# Editing a nanobody interface against PilP

## The starting design

The starting design is a 125-residue nanobody (VHH) modelled against the pilus assembly protein PilP from Rhodobacterales, possibly a single domain of it.

Target sequence: MTQMNAGGTTPPNVASKATTRVPMSKNRPMVIGIFGPENDLTALVRLPGGKTTKVQRGERLTGKQVVRIDSEGLVLARGGREERLALP

Starting nanobody sequence: QVQLQESGGGLVQAGGSLRLSCAASGRTFSILFMGWFRQAPGKEREFVATIYWGADFTYYTDSVKGRFTISRDNAKNTVYLQMNSLKPDDTAVYYCAASLKPGNVQNPPDNWRYWGQGTQVTVSS

Predicted complex (target, then binder):
Amino acid sequence: MTQMNAGGTTPPNVASKATTRVPMSKNRPMVIGIFGPENDLTALVRLPGGKTTKVQRGERLTGKQVVRIDSEGLVLARGGREERLALP
Amino acid sequence: QVQLQESGGGLVQAGGSLRLSCAASGRTFSILFMGWFRQAPGKEREFVATIYWGADFTYYTDSVKGRFTISRDNAKNTVYLQMNSLKPDDTAVYYCAASLKPGNVQNPPDNWRYWGQGTQVTVSS
């Protein structure tokens, strides 16, 4: 799908209906962006409190290990339990 | 709702520099990422660089790291791409783009909603 529209815009009512405003938990990080090739992804994450950090597979986030990053989010693990953080 | 206008393209010899600008207008308070993409003749459009509007975060494709710098001027709603040490392989139409939502910034069609018209950069040897 080609997105090369000069000065083009999307009608805002479609995007607004797709986005339901729900308060984010202060205790949960939020994935902002996913970057890189499929086998070497980086995630940009907003932490509780507003600080932004980047992580790759194998690094820690909020005391948990990032075990996978894909095009839709990441998976954290601690003590054998997994938790998914998806792009909103 | 968001309009983007690039400027600053042109013809430059290898080793030279250019600075591209992209002015955003309309509902610019909603912008989350601004970015640059490029398309050489006969090739797919490719990601070049992005800047997160909320904090000091930038990301670059490998082939431009150390040579290109993306930056912004929030008062003017403008993003810049400073291109140094230009090579003939950098020849392309450069497009500014904006995203209003979190997403995968390197596979862009559904995430990068707004695009400029493009500005030609030609690097001669």
């Amino acid at each position: 799908m080609t997105q090369m529209n000069a000065g083009g815009t999307t009608p805002p009512n479609v995007a607004s209906k797709a986005t339901t405003r729900v308060p984010m938990s202060k205790n949960r990080p939020m994935v902002i962006g996913i970057f890189g090739p499929e086998n070497d992804l980086t995630a940009l994450v907003r932490l509780p409190g507003g600080k932004t950090t980047k992580v790759q597979r194998g690094e820690r986030l909020t005391g948990k290990q990032v075990v996978r990053i894909d095009s839709e989010g990441l998976v954290l693990a601690r003590g054998g339990r997994e938790e998914r953080l998806a792009l909103p | 709702q968001v309009q983007l206008q690039e400027s600053g393209g042109g013809l430059v010899q290898a080793g030279g520099s250019l600075r591209l600008s992209c002015a955003a207008s309309g509902r610019t308070f909603s912008i989350l990422f601004m970015g640059w993409f490029r398309q050489a003749p006969g090739k797919e459009r490719e990601f070049v660089a992005t800047i997160y509007w909320g904090a000091d975060f930038t990301y670059y494709t490998d082939s431009v790291k150390g040579r290109f710098t993306i930056s912004r001027d929030n008062a003017k709603n403008t993003v810049y791409l400073q291109m140094n040490s230009l090579k003939p392989d950098d020849t392309a139409v450069y497009y500014c783009a904006a995203s209003l939502k979190p997403g995968n910034v390197q596979n862009p069609p559904d995430n990068w909603r707004y695009w400029g018209q493009g500005t030609q950069v030609t690097v001669s040897s």

Residues are numbered sequentially along each chain, without an antibody numbering scheme. All structures and binding outcomes here are computed, and none has been measured.

The nanobody's CDR3 runs along a target strand, where Gly103 pairs backbone to backbone with target Ile32 and Ile34, and Val105 with Ile34. Binder Pro102, Asn104 and Gln106 add side-chain contacts. Phe33 of CDR1 and Thr50, Tyr52, Phe57 and Tyr59 of CDR2 cover a largely hydrophobic patch around target Ile32, Phe35 and Leu44.

Every edit is in the nanobody. Each mutant is built on and compared with the template, the best design up to that point.

## P109N

Replacing Pro109 in CDR3 with asparagine is favored by the calculation, and the mutant becomes the template. Neither residue makes steady contact with the target. The pose shifts, bringing binder Gln106 onto target Phe35 and taking binder Thr50 off it. Removing the rigid proline may let the loop settle differently.

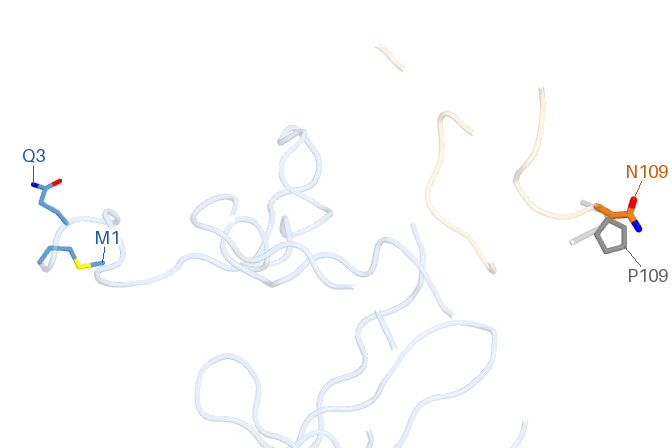
The P109N site near target Met1 and Gln3, with the old side chain in gray, the new one in orange and target residues in blue. These views use one predicted model apiece and draw its polar contacts as dashes; the text goes by what most predictions agree on, which may be fewer bonds.

## Y52R/F57L/G103D/V105Y

This mutant, with Y52R/F57L in CDR2 and G103D/V105Y in CDR3, is strongly disfavored and is set aside. The model can no longer place the nanobody with confidence. The edits remove aromatic rings from the hydrophobic patch and enlarge the residues that pair with the target strand, but their individual effects cannot be separated.

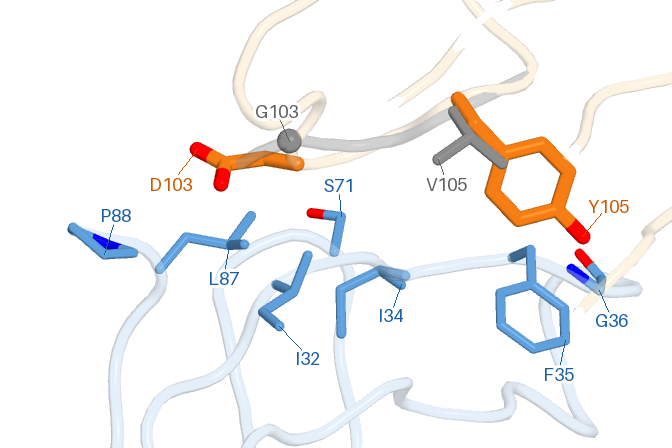
G103D and V105Y near target Ile32, Ile34, Phe35 and Gly36, with the mutant laid onto the earlier pose.

## F57Q

The calculation disfavors glutamine in place of Phe57 in CDR2, so the template stands. The phenylalanine lies against target Phe35, Leu44 and Lys54. Glutamine keeps Leu44 and Lys54 and forms a hydrogen bond to target Thr52, but loses Phe35. The polar contact apparently does not repay the lost aromatic packing.

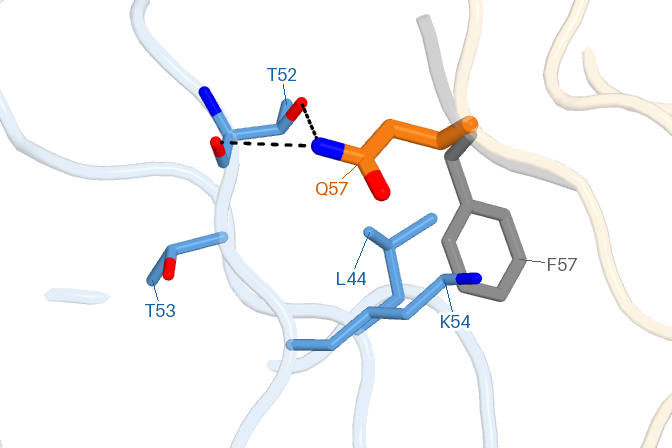
F57Q beside target Leu44, Thr52 and Lys54, with the old binder laid onto the new pose.

## Q106D

Aspartate at CDR3 position 106 is favored over glutamine and is carried forward. It gives up packing against target Gly36 but keeps the hydrogen bond to that residue's backbone and the contact with Phe35. Binder Asn104 now touches target Ser71 and hydrogen-bonds to its backbone. The shorter side chain may hold the loop in a better position.

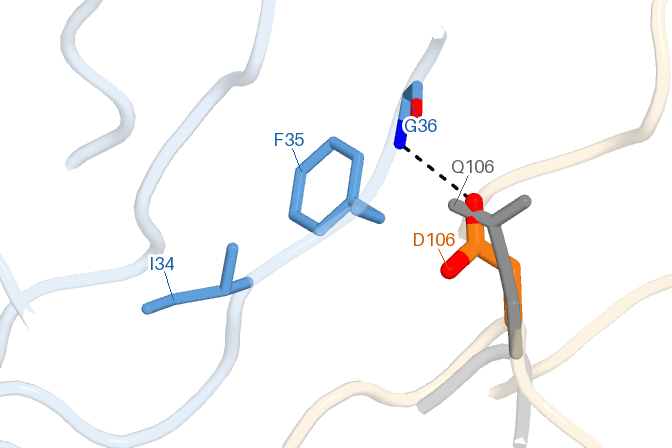
Q106D beside target Ile34, Phe35 and Gly36.

## V105I

V105I, in CDR3, is favored by the calculation and joins the template. Like valine, isoleucine pairs with the backbone of target Ile34 and rests against Phe35. Both are β-branched and suit an extended strand, and the extra carbon of isoleucine probably fills the space beside the ring more fully.

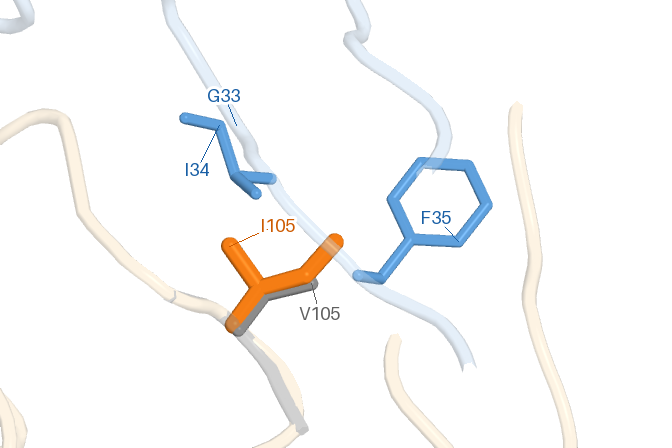
V105I beside target Gly33, Ile34 and Phe35.

## Y52L

Exchanging Tyr52 in CDR2 for leucine makes no clear difference to the calculation, and the template keeps tyrosine. In the template, the ring touches target Ile32, Leu44 and Thr52, while leucine reaches only Ile32 and Thr52. A smaller hydrophobic side chain appears sufficient here.

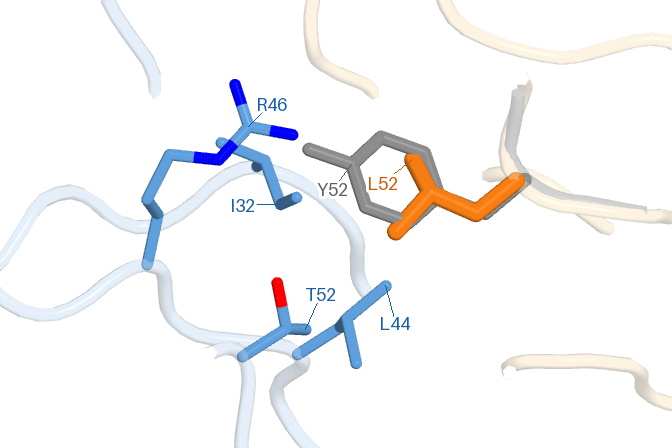
Y52L among target Ile32, Leu44, Arg46 and Thr52.

## I105T

Threonine in place of Ile105 is strongly disfavored and is not kept. Isoleucine pairs with target Ile34 and packs against Phe35, whereas threonine only grazes them. The pose shifts, and binder Gly103 loses its pairing with Ile34 while binder Asn104 leaves target Ser71. New contacts from CDR1 and CDR2 do not compensate. Threonine is also β-branched, which suggests that this position needs nonpolar character as well as shape.

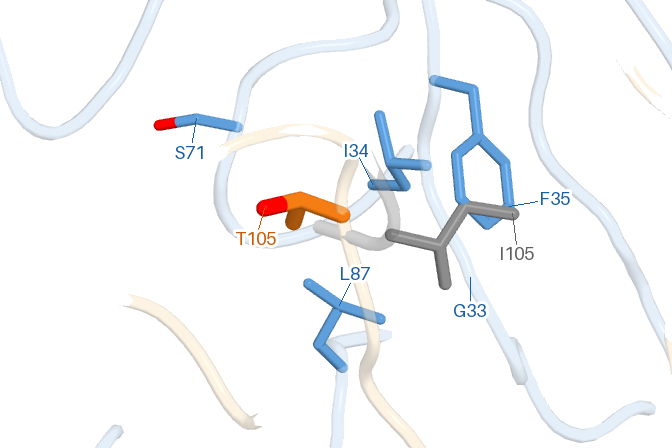
I105T near target Ile34, Phe35, Ser71 and Leu87.

## F57Y

The calculation disfavors F57Y, and the template is unchanged. Tyrosine retains target Leu44 and Lys54, and adds packing against Thr52 and a hydrogen bond to its backbone. Like glutamine, however, it loses target Phe35. In both mutants a polar group may be drawing the side chain away from a more valuable hydrophobic contact.

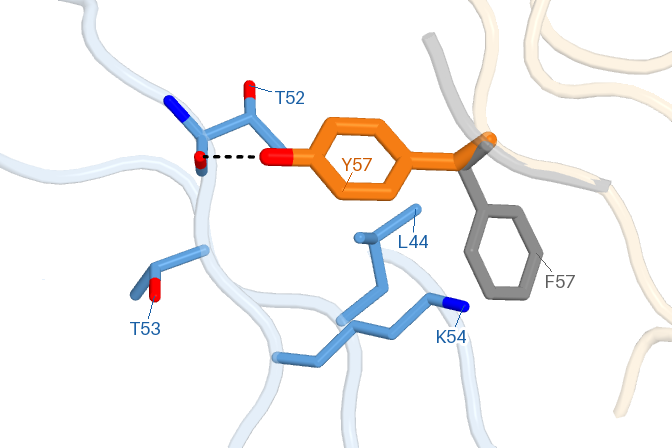
F57Y beside target Leu44, Thr52 and Lys54, with the old binder laid onto the new pose.

## N104Y

With tyrosine replacing Asn104 in CDR3, the mutant is strongly disfavored and is dropped. Asparagine sits against target Ile34 and Ser71 and hydrogen-bonds to the Ser71 backbone. Tyrosine loses that bond, although it keeps both neighbors and also reaches target Phe35 and Leu41. The ring may be too bulky to sit comfortably beside the paired strands.

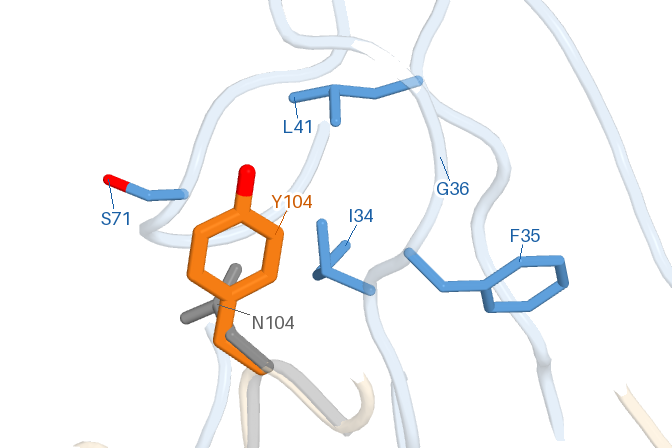
N104Y among target Ile34, Phe35, Leu41 and Ser71, with the old binder laid onto the new pose.

## P102G

P102G, in CDR3, is disfavored by the calculation, so proline stays. Its ring packs against target Ile32 and Pro88, whereas glycine only brushes Ile32 and Leu87. The edit removes nonpolar surface and probably loosens the backbone just before the strand pairing begins.

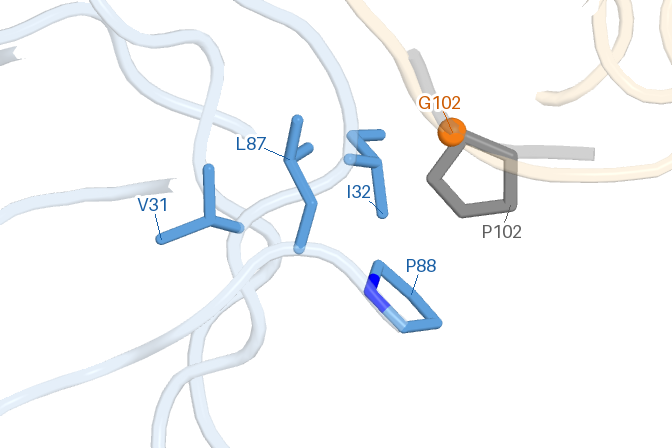
P102G near target Val31, Ile32, Leu87 and Pro88.

## Y52L/S99A/N104V/D110S

The calculation favors Y52L in CDR2 combined with S99A/N104V/D110S in CDR3, and all four edits enter the template. Leu52 again touches target Ile32 and Thr52 without Leu44. Val104 keeps the packing against target Ile34 and Ser71 but lacks asparagine's hydrogen bond, which is therefore dispensable in this combination. Binder positions 99 and 110 make no steady target contact before or after.

Because Y52L alone was neutral, the gain probably involves the CDR3 edits. Valine's preference for strands could contribute, but no single edit can be credited.

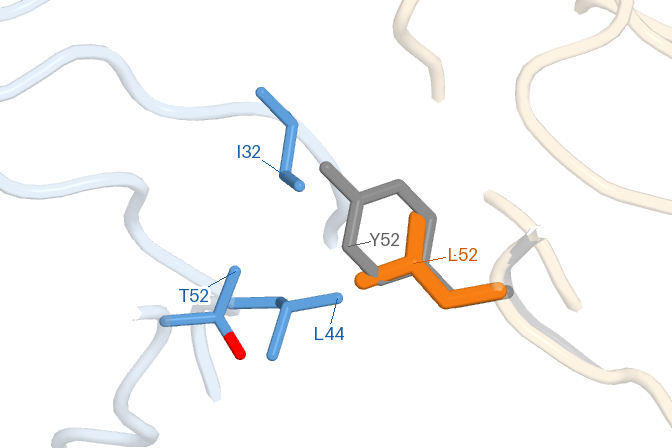
The Y52L edit of this mutant beside target Ile32, Leu44 and Thr52.

## G103S

Serine at CDR3 position 103 is disfavored, and the template retains glycine. Backbone pairing with target Ile32 and Ile34 persists, and binder Pro102 gains a contact with target Leu87. These contacts do not explain the result, though even a small side chain may strain a backbone geometry that suits glycine.

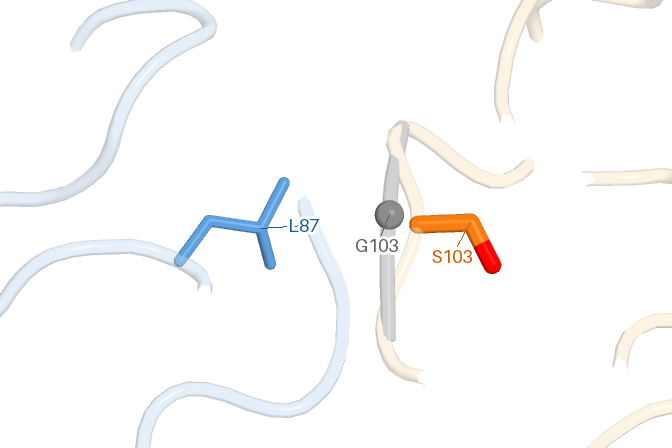
G103S with target Leu87.

## Y59T

The calculation neither favors nor disfavors Y59T, in CDR2, and the edit is not adopted. Threonine touches target Phe35 as tyrosine does, while binder Phe57 loses its contact with target Lys54. Neither that contact nor a ring at position 59 seems essential.

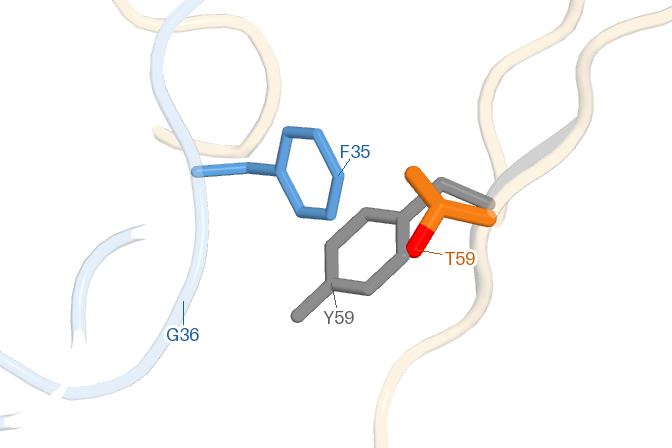
Y59T beside target Phe35 and Gly36.

## D106F

Changing Asp106 to phenylalanine is disfavored by the calculation, leaving the template as it is. The ring packs against target Phe35 and Leu41 but cannot reproduce aspartate's hydrogen bond to the Gly36 backbone. The pose shifts, and although binder Tyr59 now bonds to that backbone, binder Val104 loses target Ile34. A short polar group appears to suit this end of the strand better than added hydrophobic bulk.

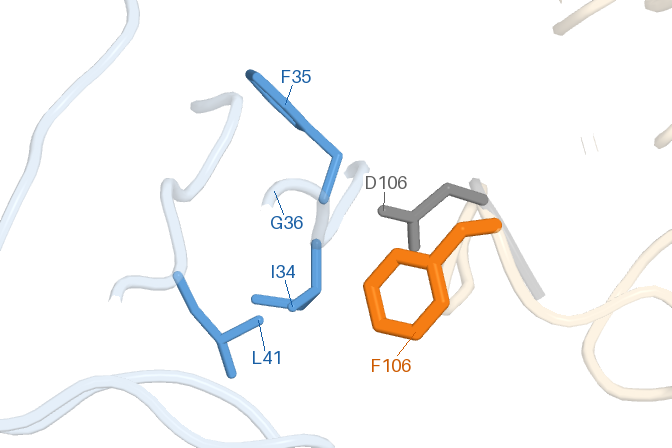
D106F near target Phe35, Gly36 and Leu41, with the old binder laid onto the new pose.

## I105Q

The calculation strongly disfavors I105Q, and isoleucine remains. Glutamine preserves both the backbone pairing with target Ile34 and the contact with Phe35. Elsewhere, binder Val104 loses Ile34, while binder Leu52 gains target Leu44 and Tyr59 bonds to the Gly36 backbone. These changes hardly account for so large a penalty. As with threonine, the likely cost is a polar group in a hydrophobic site.

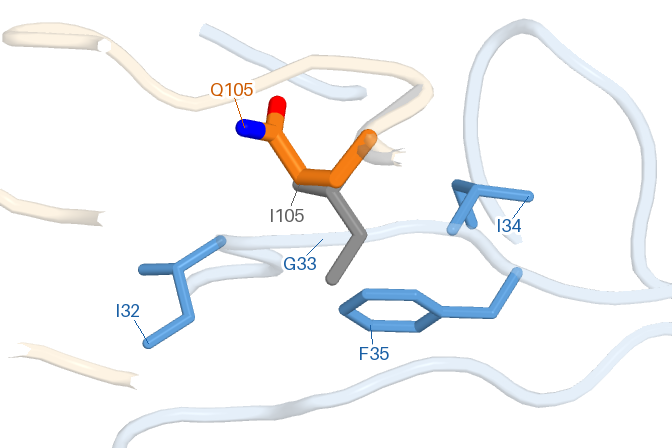
I105Q beside target Ile32, Gly33, Ile34 and Phe35.

## F57L/Y59S/V104A/D106N

Combining F57L/Y59S in CDR2 with V104A/D106N in CDR3 is strongly disfavored, and none of the edits is kept. Leu57 touches target Thr52 in place of Phe35, Leu44 and Lys54. Ala104 loses Ser71 and only skims Ile34. Ser59 and Asn106 still contact target Phe35, and Asn106 keeps the bond to the Gly36 backbone. Binder Thr58 gains a backbone hydrogen bond to target Lys54. Lost packing at positions 57 and 104 is a plausible cause, though this mutant isolates neither.

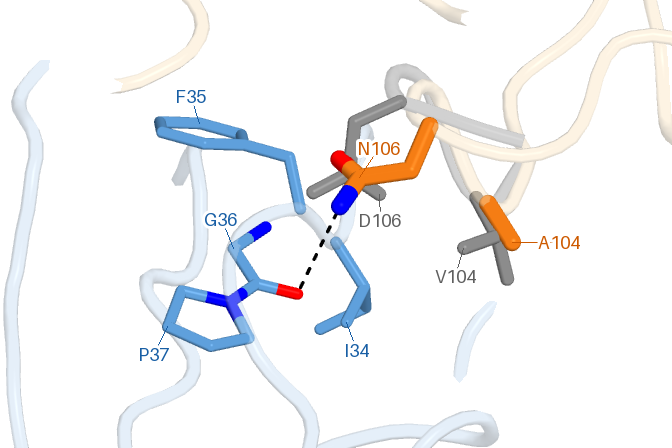
D106N and V104A near target Ile34, Phe35, Gly36 and Pro37, with the old binder laid onto the new pose.

## G103V

Valine in place of Gly103 is disfavored by the calculation and is not carried forward. Pairing with target Ile32 and Ile34 again survives. Binder Pro102 gains target Leu87 and Ile105 gains Gly33, but Val104 loses Ile34. Since polar serine and nonpolar valine both fare worse than glycine, the site probably has little room for a side chain.

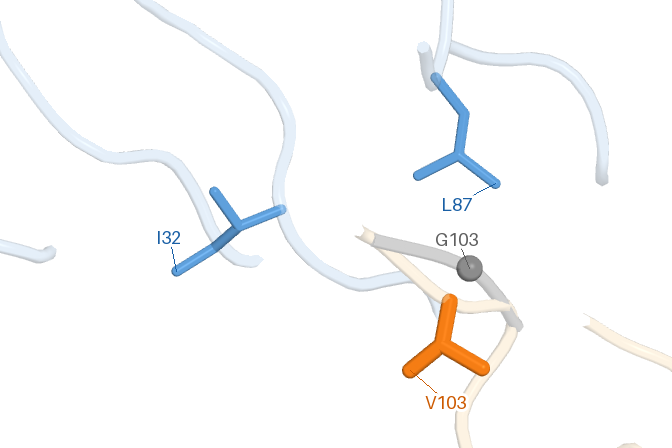
G103V near target Ile32 and Leu87.

## The final design

The best design overall carries Y52L/S99A/N104V/V105I/Q106D/P109N/D110S. The calculation strongly favors it over the starting design and predicts its interface with confidence.

Final nanobody sequence: QVQLQESGGGLVQAGGSLRLSCAASGRTFSILFMGWFRQAPGKEREFVATILWGADFTYYTDSVKGRFTISRDNAKNTVYLQMNSLKPDDTAVYYCAAALKPGVIDNPNSNWRYWGQGTQVTVSS

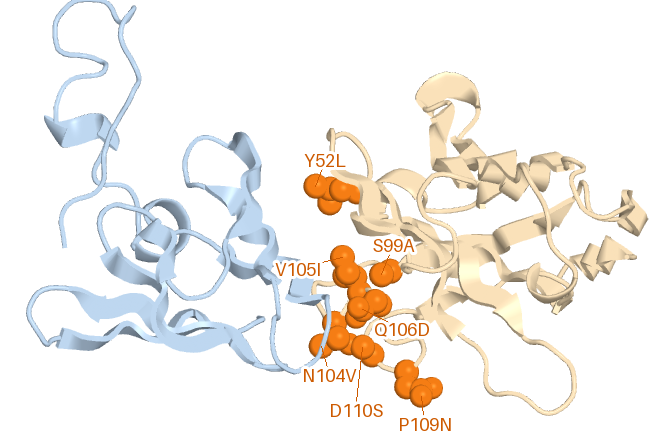
The final complex, with the target in pale blue, the binder in pale orange and side chains that differ from the start as orange spheres.

## What the predictions favor against PilP

The predictions favor a CDR3 that pairs backbone to backbone with target Ile32 and Ile34, using glycine at binder position 103 and isoleucine at 105, where the side chain meets target Phe35. Around this core, they favor proline at 102 against target Ile32 and Pro88, a compact residue such as valine or asparagine at 104 against Ile34 and Ser71, and aspartate at 106 to bond with the Gly36 backbone.

In CDR2, the preferred residue at 57 is phenylalanine, which spans target Phe35 and Leu44. Positions 52 and 59 are more permissive, accepting leucine and threonine respectively. Binder Phe33 covers target Ile32 and Leu44 but was never varied. CDR3 positions without steady target contact, such as 109, can also matter.

The changes to avoid are polar side chains at 105, a side chain at 103, glycine at 102, large rings at 104 or 106, and replacements at 57 that give up target Phe35, even when they gain a hydrogen bond.